# A minibinder against a Corynebacterium MazG protein, swap by swap

A phenylalanine on the target lies against the first helix of a 66-residue minibinder, in a site that also offers tyrosines, an arginine and a cluster of acidic side chains. The target is a Corynebacterium protein containing a putative catalytic core domain of the NTP pyrophosphohydrolase MazG.

Target sequence: MSIRESMQASVDEFIANLESYATGSYLRDNEKEFWEQPFDPEVLPELRGIVQDFLDSLDRLGGDPSMEAVNGVVNGFIERTEDFDEKNAGAVIEPEEENDLNLFIHRALEAGGISEEIISSCPQFE

Starting binder: SRRRRIEELIEKYILAMRLLAAHIEEEPGNARIVRLGRRFMKHQYRAFLRKLEAILTGNDPDDDDN

Folding the sequences together gives this model.
Amino acid sequence: MSIRESMQASVDEFIANLESYATGSYLRDNEKEFWEQPFDPEVLPELRGIVQDFLDSLDRLGGDPSMEAVNGVVNGFIERTEDFDEKNAGAVIEPEEENDLNLFIHRALEAGGISEEIISSCPQFE
Amino acid sequence: SRRRRIEELIEKYILAMRLLAAHIEEEPGNARIVRLGRRFMKHQYRAFLRKLEAILTGNDPDDDDN
């Protein structure tokens, strides 16, 4: 099973939580009177694409990739996500999302059979 | 007036924070409301600080002293 297939449910959950936050769907009617949209939920398909491209890039490395190749893919994902967040005034990816994404990276690398030595060498959000 | 605008800003902020905190307390086992409600409260605090700064520095376009 590919990394993309193994991790797709985690992608869906990550994006769904952000969509709920951006739309205020978790709020009661009397709370919605004070609601300010933190970011436009229409930016989320772009973020989903960035996350899914990361998983597809890991899959394209094939079996037994080098530490350098893995680190390059992970670093590229972090840079794209940070550039995306900067375009959105830093409103989409906060410390809670960074923690979620760091765990997500770890689990994706594990799903790909990447050794803990390589995983521990990879960059992280924050 | 500047004073009136600050008073309205504070009242709105306090009410929003009270409602969200009460909601979280009513559903302490609901991980979604706890996480998202707390994030919303942080957003409201940051918005409050920005609006207050704008009023205090005279950069608020809603300043009716002109």
């Amino acid at each position: 099973m590919s990394i993309r297939e193994s991790m797709q449910a985690s992608v869906d959950e990550f994006i769904a939580n952000l969509e709920s936050y951006a739309t205020g769907s978790y709020l009661r009617d009397n709370e919605k009177e004070f609601w300010e949209q933190p970011f436009d939920p229409e930016v989320l398909p772009e973020l989903r694409g960035i996350v899914q491209d990361f998983l597809d890039s890991l899959d394209r490395l094939g079996g037994d990739p080098s530490m350098e190749a893995v680190n390059g893919v992970v670093n590229g994902f972090i840079e794209r996500t940070e550039d995306f967040d900067e375009k959105n005034a830093g409103a989409v990816i906060e410390p809670e999302e960074e923690n979620d994404l760091n765990l997500f990276i770890h689990r994706a690398l594990e799903a790909g059979g990447i050794s803990e030595e390589i995983i521990s060498s990879c960059p992280q959000f924050e | 007036s500047r004073r009136r605008r600050i008073e309205e800003l504070i009242e709105k902020y306090i009410l929003a924070m009270r409602l969200l905190a009460a909601h979280i307390e009513e559903e302490p086992g609901n991980a979604r409301i706890v996480r998202l409600g707390r994030r919303f409260m942080k957003h409201q605090y940051r918005a409050f600080l920005r609006k207050l700064e704008a009023i205090l520095t005279g950069n608020d376009p809603d300043d009716d002293d002109n």

All structures and binding outcomes here are computer predictions, not measurements. Each mutant is made from the best design so far and compared with it.

## Around target Arg28 and the nearby aromatic rings

The first mutant swaps binder His23 to Asn and Arg39 to Tyr. His23, on helix 1, rests against target Arg28 and Glu31 and hydrogen-bonds to both. Arg39, on helix 2, touches target Tyr21 and forms salt bridges with Glu94 and Glu97. The predicted grip loosens sharply. No reliable bound structure emerges, so lost polar contacts are only a plausible cause.

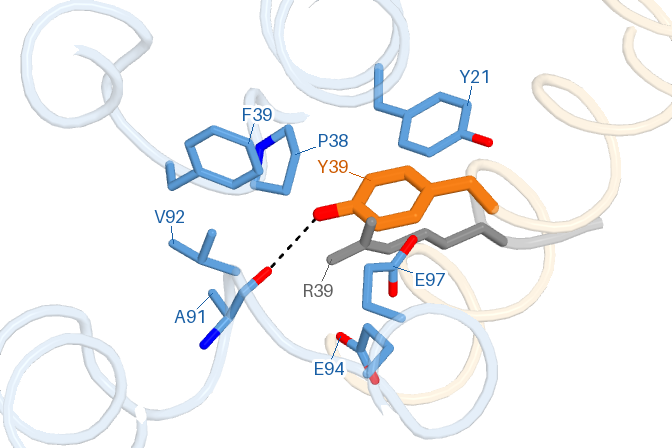
Binder Arg39 to Tyr near target Tyr21, Glu94 and Glu97, with the old side chain gray, the new one orange and target residues blue. Dashes in these pictures mark polar contacts in a single prediction; only those that persist from model to model count as bonds in the text.

Next come binder His23 to Trp and Lys51 to Ala, replacing the partner of target Arg28 and Glu31 and a lysine paired with target Glu36. In silico, affinity falls far below that of the best design so far. The binder's placement is uncertain; tryptophan's bulk and the missing charge could each contribute.

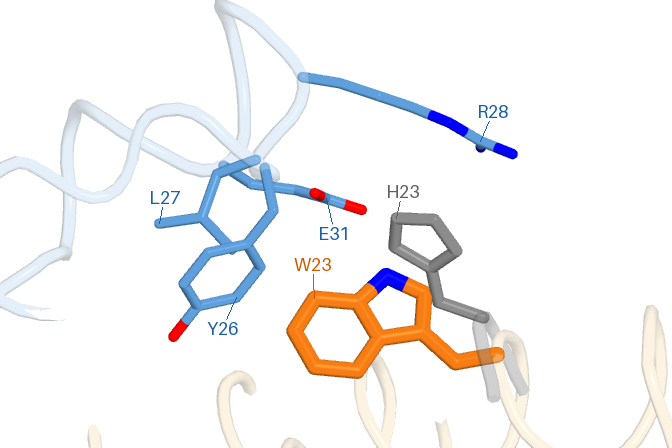
Binder His23 to Trp near target Tyr26, Arg28 and Glu31.

Binder Lys12, which leans on target Phe34, goes to Leu, together with His23 to Glu. This mutant is predicted to lose much of its affinity. Its contacts are unresolved, but a glutamate beside target Glu31 could be repelled.

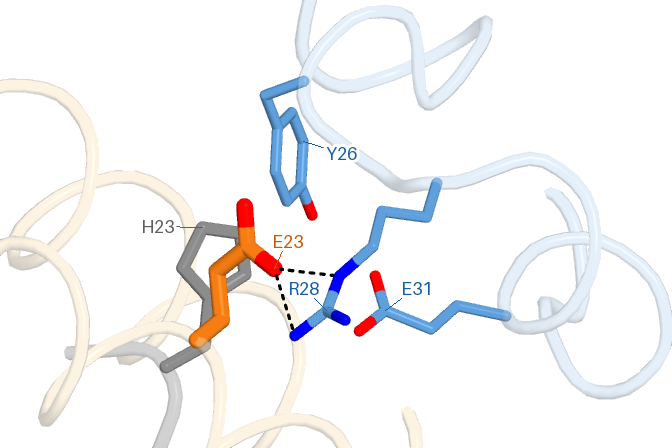
Binder His23 to Glu near target Tyr26, Arg28 and Glu31.

Another mutant takes binder Glu26 to Tyr and Leu36 to Ser. The glutamate pairs with target Arg28, and the leucine covers target Tyr26. With these swaps, the complex is expected to form far less readily. There is no dependable structure, though losing a charge pair and a nonpolar contact could explain it.

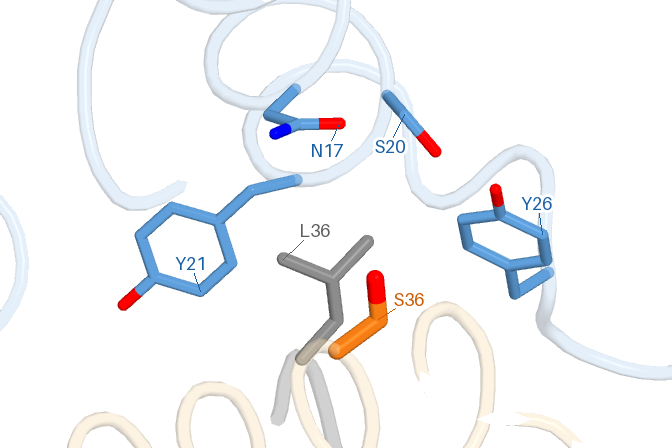
Binder Leu36 to Ser near target Ser20, Tyr21 and Tyr26.

Binder Arg32, hydrogen-bonded to target Asn17 and Ser20, and binder Arg39, paired with target Glu94 and Glu97, both go to Ala. The computed verdict is weaker binding. The arrangement is unclear, but alanine's methyl group can supply neither arginine's polar interactions.

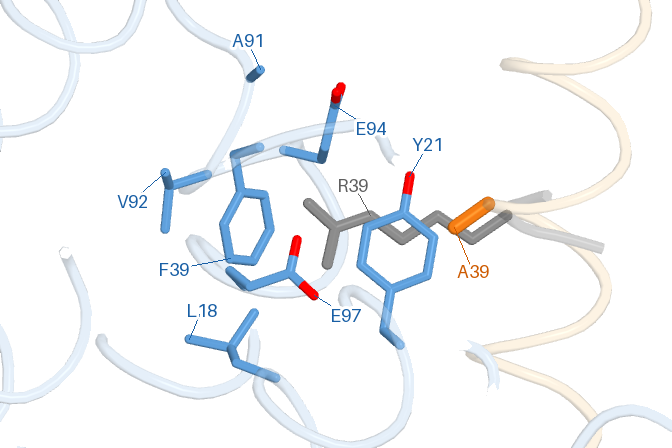
Binder Arg39 to Ala near target Tyr21, Glu94 and Glu97.

Binder Glu26 to Tyr, beside target Arg28, returns with Phe40 to Trp, at a ring that sits against target Tyr26 and Trp35. The modelled grip loosens. Without a trustworthy structure, crowding by the larger ring and loss of the salt bridge both remain candidates.

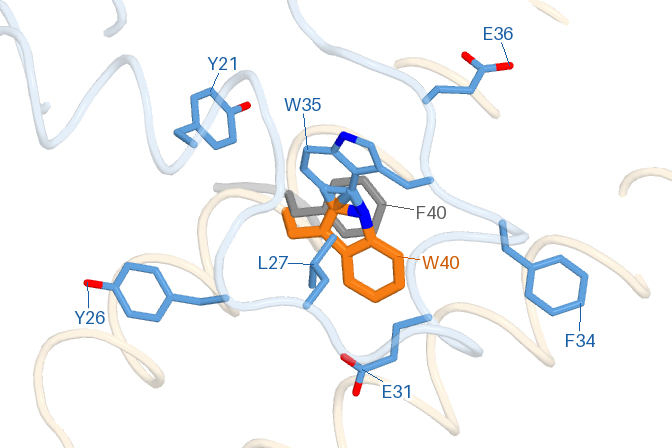
Binder Phe40 to Trp near target Tyr26, Leu27 and Trp35.

## Between the acidic cluster and target Glu31

Binder Lys42, which has no lasting contact with the target, goes to Val. In silico, affinity is on par with the best design so far, and the swap is not kept. Valine finds no partner either. Hydrogen bonds from binder Arg32 to target Asn17 and binder Arg39 to target Tyr21 disappear, apparently at little cost.

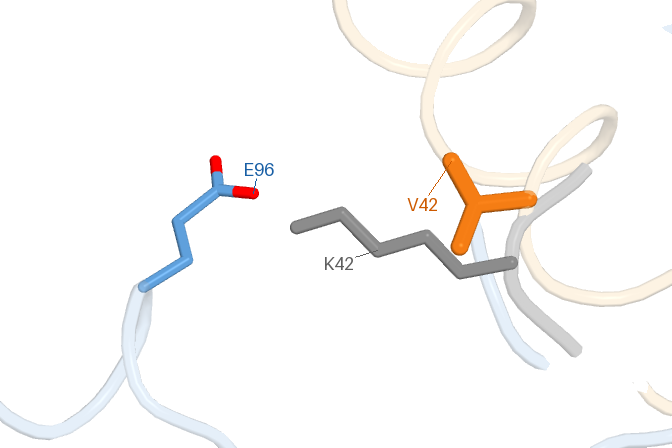
Binder Lys42 to Val near target Glu96.

Binder His23 to Asn, facing target Arg28 and Glu31, now appears alone. The mutant loses predicted affinity, so the starting design still stands. No bound arrangement is reliable, but the smaller amide probably cannot match the ring's combined packing and hydrogen bonding. The first mutant's steeper fall suggests that Arg39 to Tyr adds its own cost.

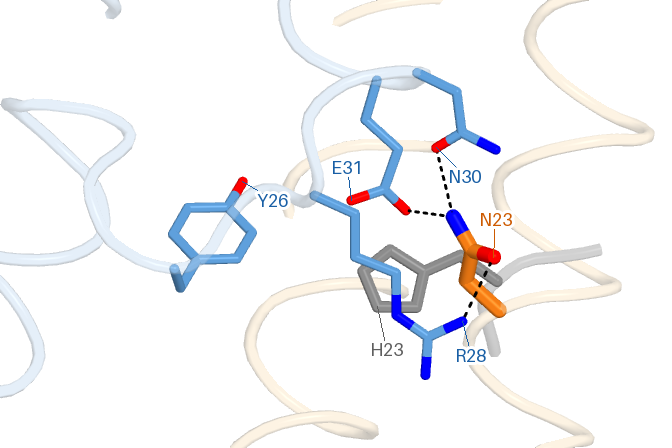
Binder His23 to Asn near target Arg28, Asn30 and Glu31.

The unpartnered binder Lys42 next goes to Arg. Upon this swap, the complex is predicted to form more readily, making this the best design so far. Arg42 forms salt bridges with target Glu94 and Glu96. Since the charge is unchanged, the gain likely comes from arginine's longer reach and broad guanidinium group.

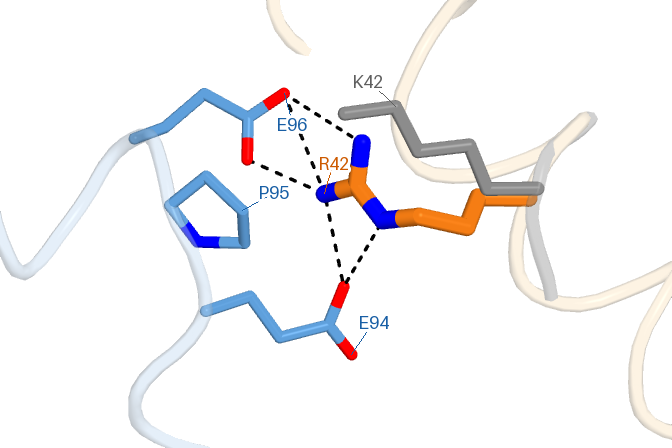
Binder Lys42 to Arg near target Glu94, Pro95 and Glu96.

On that background come binder Arg39 to Lys and Gln44 to Leu. Besides pairing with target glutamates, Arg39 hydrogen-bonds to the backbone of target Ala91 and Val92. Gln44 now only grazes target Phe34 and Glu36. The computed verdict is improved binding, and both swaps carry forward.

Lys39 gives up the bonds to target Ala91 and Val92, but retains Tyr21, Glu94 and Glu97 and also touches Glu96. Leu44 settles against target Glu36, while binder Glu27 loses its bridge to target Arg28. Better packing with the charge preserved may explain the gain, though neither swap can be credited alone.

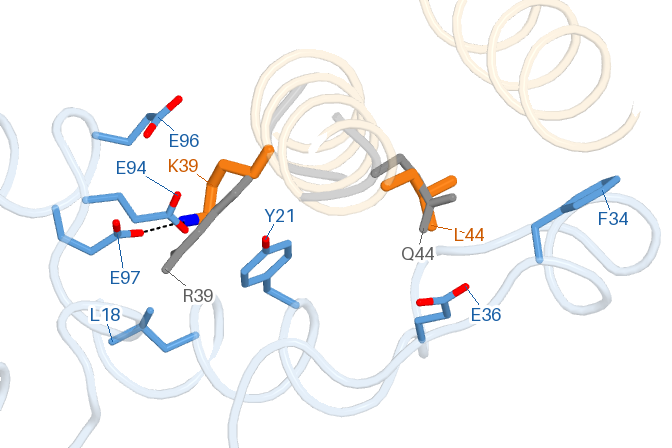
Binder Arg39 to Lys and Gln44 to Leu near target Tyr21, Glu36, Glu94 and Glu97.

## Where helix 1 meets target Arg28 and Glu31

Binder Leu20 to Asp and His23 to Phe change neighbours that both lie against target Glu31. The predicted grip loosens greatly. Asp20 puts a negative charge close to that glutamate, and Phe23 still touches target Arg28 and Glu31 but without hydrogen bonds. These changes probably outweigh a new bridge from binder Arg50 to target Glu36.

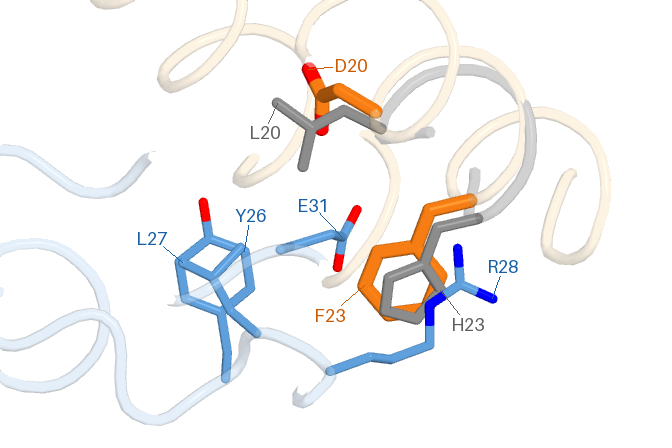
Binder Leu20 to Asp and His23 to Phe near target Arg28 and Glu31.

Binder His23 to Arg, at the same target pair, comes with Ala47 to Leu, where the alanine just brushes target Glu36. In silico, affinity declines. Arg23 bridges to target Glu31 but sits near the positive Arg28. Leu47 meets target Trp35 and Glu36, while binder Leu15 and Leu19 slip off target Phe34. Repulsion and disturbed helix 1 packing may cost more than the new contacts return.

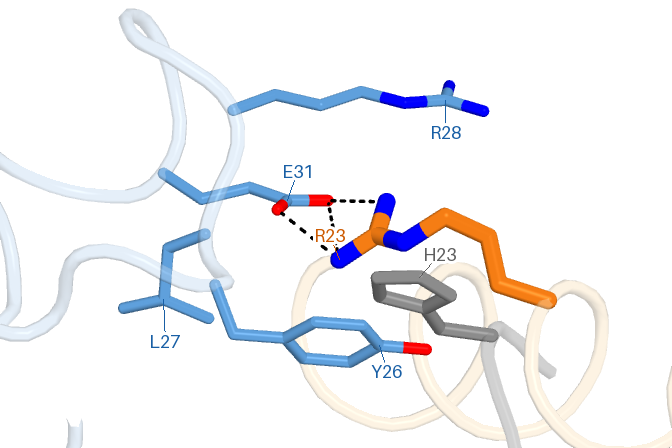
Binder His23 to Arg near target Arg28 and Glu31.

Binder His23 to Trp recurs with Arg35 to Ser. That arginine touches target Glu96 and pairs with Glu97 and Asp100. The mutant is expected to lose a great deal of affinity. It cannot be placed with confidence, but a bulky ring beside target Arg28 and less charge facing the acidic cluster are both plausible causes.

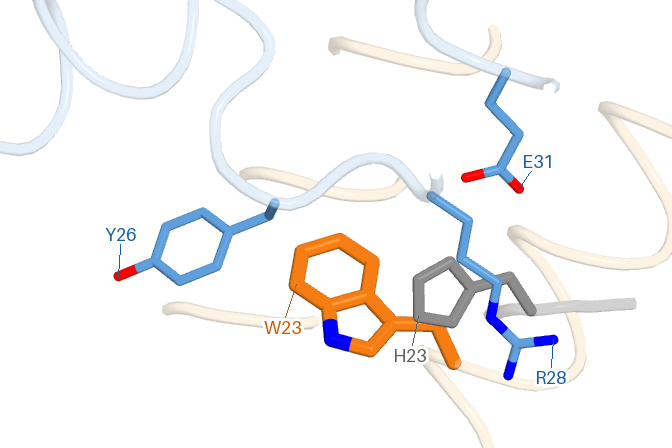
Binder His23 to Trp near target Tyr26, Arg28 and Glu31.

## Target Phe34, Trp35 and Tyr21

The next mutant swaps binder Lys12 to Arg and Phe40 to Tyr. Lys12 rests on target Phe34, and Phe40 on target Tyr26, Leu27 and Trp35. With these swaps, the modelled complex forms more readily, and both are kept.

Arg12 stays on target Phe34. Tyr40 retains the ring contacts, adds target Tyr21 and hydrogen-bonds to the backbone of target Phe34 and Glu36. Binder Glu27 regains target Arg28, and binder Ile33 and Leu36 add packing. The new hydroxyl is a tempting explanation, but this mutant does not isolate it.

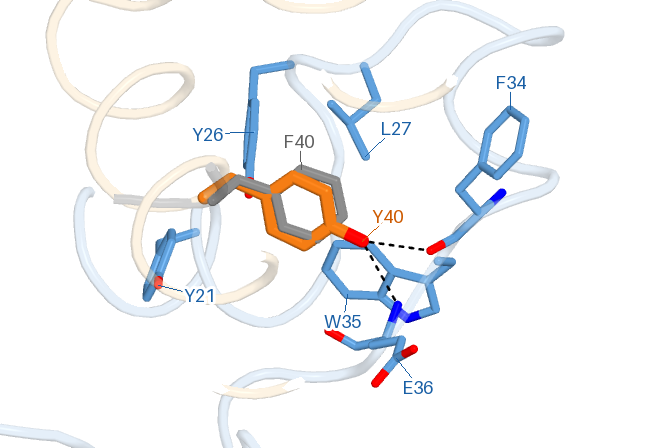
Binder Phe40 to Tyr near target Tyr21, Tyr26, Phe34, Trp35 and Glu36.

Binder Tyr40, with those backbone bonds, goes back to Phe, while Ile10, which has no stable target contact, goes to Thr. The computed verdict is steady binding, so the best design so far keeps Ile10 and Tyr40. Phe40 loses the backbone bonds and target Tyr21, while binder Arg12 gains a bridge to target Glu33. Either the hydroxyl matters little or other changes compensate.

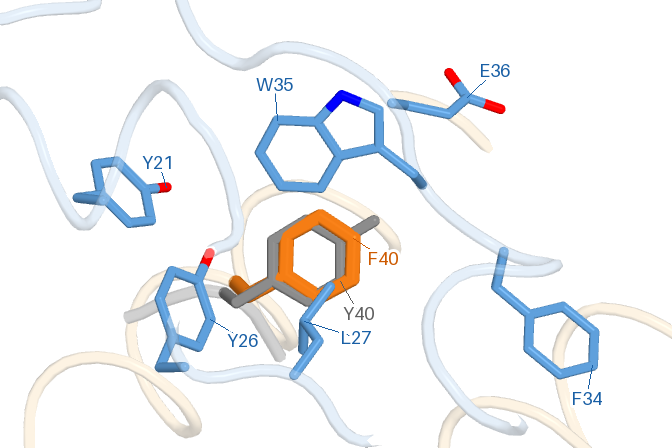
Binder Tyr40 to Phe near target Tyr21, Tyr26, Phe34, Trp35 and Glu36.

Binder Arg12, lying on target Phe34, goes to Gln, and binder Lys39, paired with target Glu94 and Glu97, goes to Asn. The predicted grip loosens. Gln12 still touches target Phe34 and Asn39 still holds target Tyr21, but the lysine's salt bridges vanish, along with some leucine packing elsewhere. Lost positive charge is a likely cause, although both swaps remove it.

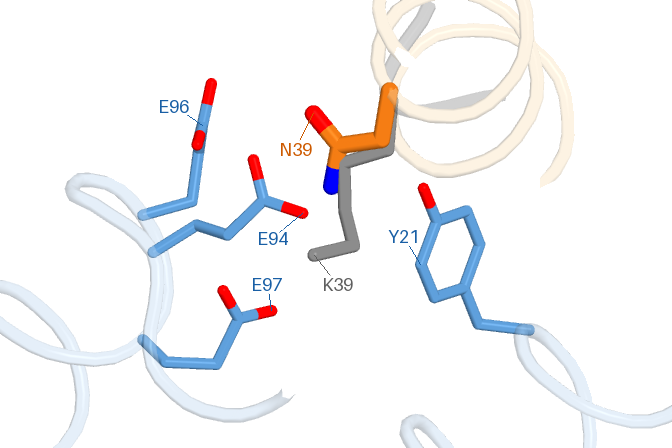
Binder Lys39 to Asn near target Tyr21, Glu94, Glu96 and Glu97.

## The whole interface

The best design overall carries Lys12 to Arg, Arg39 to Lys, Phe40 to Tyr, Lys42 to Arg and Gln44 to Leu. Its predicted binding is far better than the starting design's, and its interface is modelled with confidence.

Final binder: SRRRRIEELIERYILAMRLLAAHIEEEPGNARIVRLGRKYMRHLYRAFLRKLEAILTGNDPDDDDN

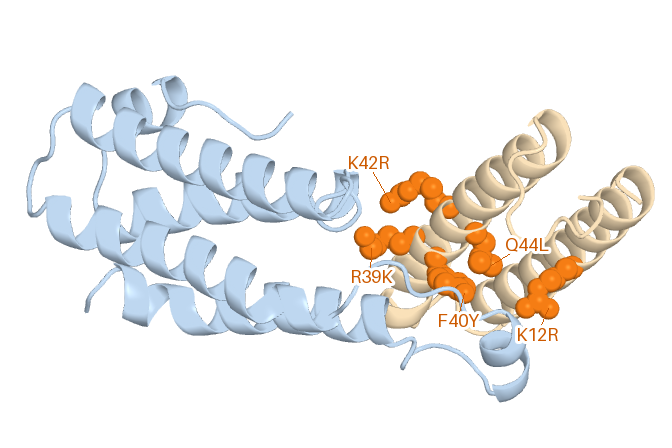
The final complex, with the target pale blue, the binder pale orange and side chains that differ from the start as orange spheres.

The predictions favor positive side chains along binder helix 2, facing target Glu94, Glu96, Glu97 and Asp100. Binder Arg35, Lys39, Arg42 and Arg46 fill this role, and arginine at 42 is the only gain traced to a single swap.

They also favor covering the target's aromatic rings. Binder Arg12, Leu15, Ala16 and Leu19 lie on target Phe34, while binder Leu36 and a Tyr or Phe at 40 meet target Tyr26 and its neighbours. At target Arg28 and Glu31, the preferred binder keeps His23, which both packs and hydrogen-bonds, flanked by nonpolar Leu20 and acidic Glu26.

The predictions argue against replacing binder His23, since every mutant that does so fares worse. On the less direct evidence of paired swaps, they also discourage tryptophan at binder position 40, stripping positive charge from opposite the acidic cluster, and placing like charges beside target Arg28 or Glu31.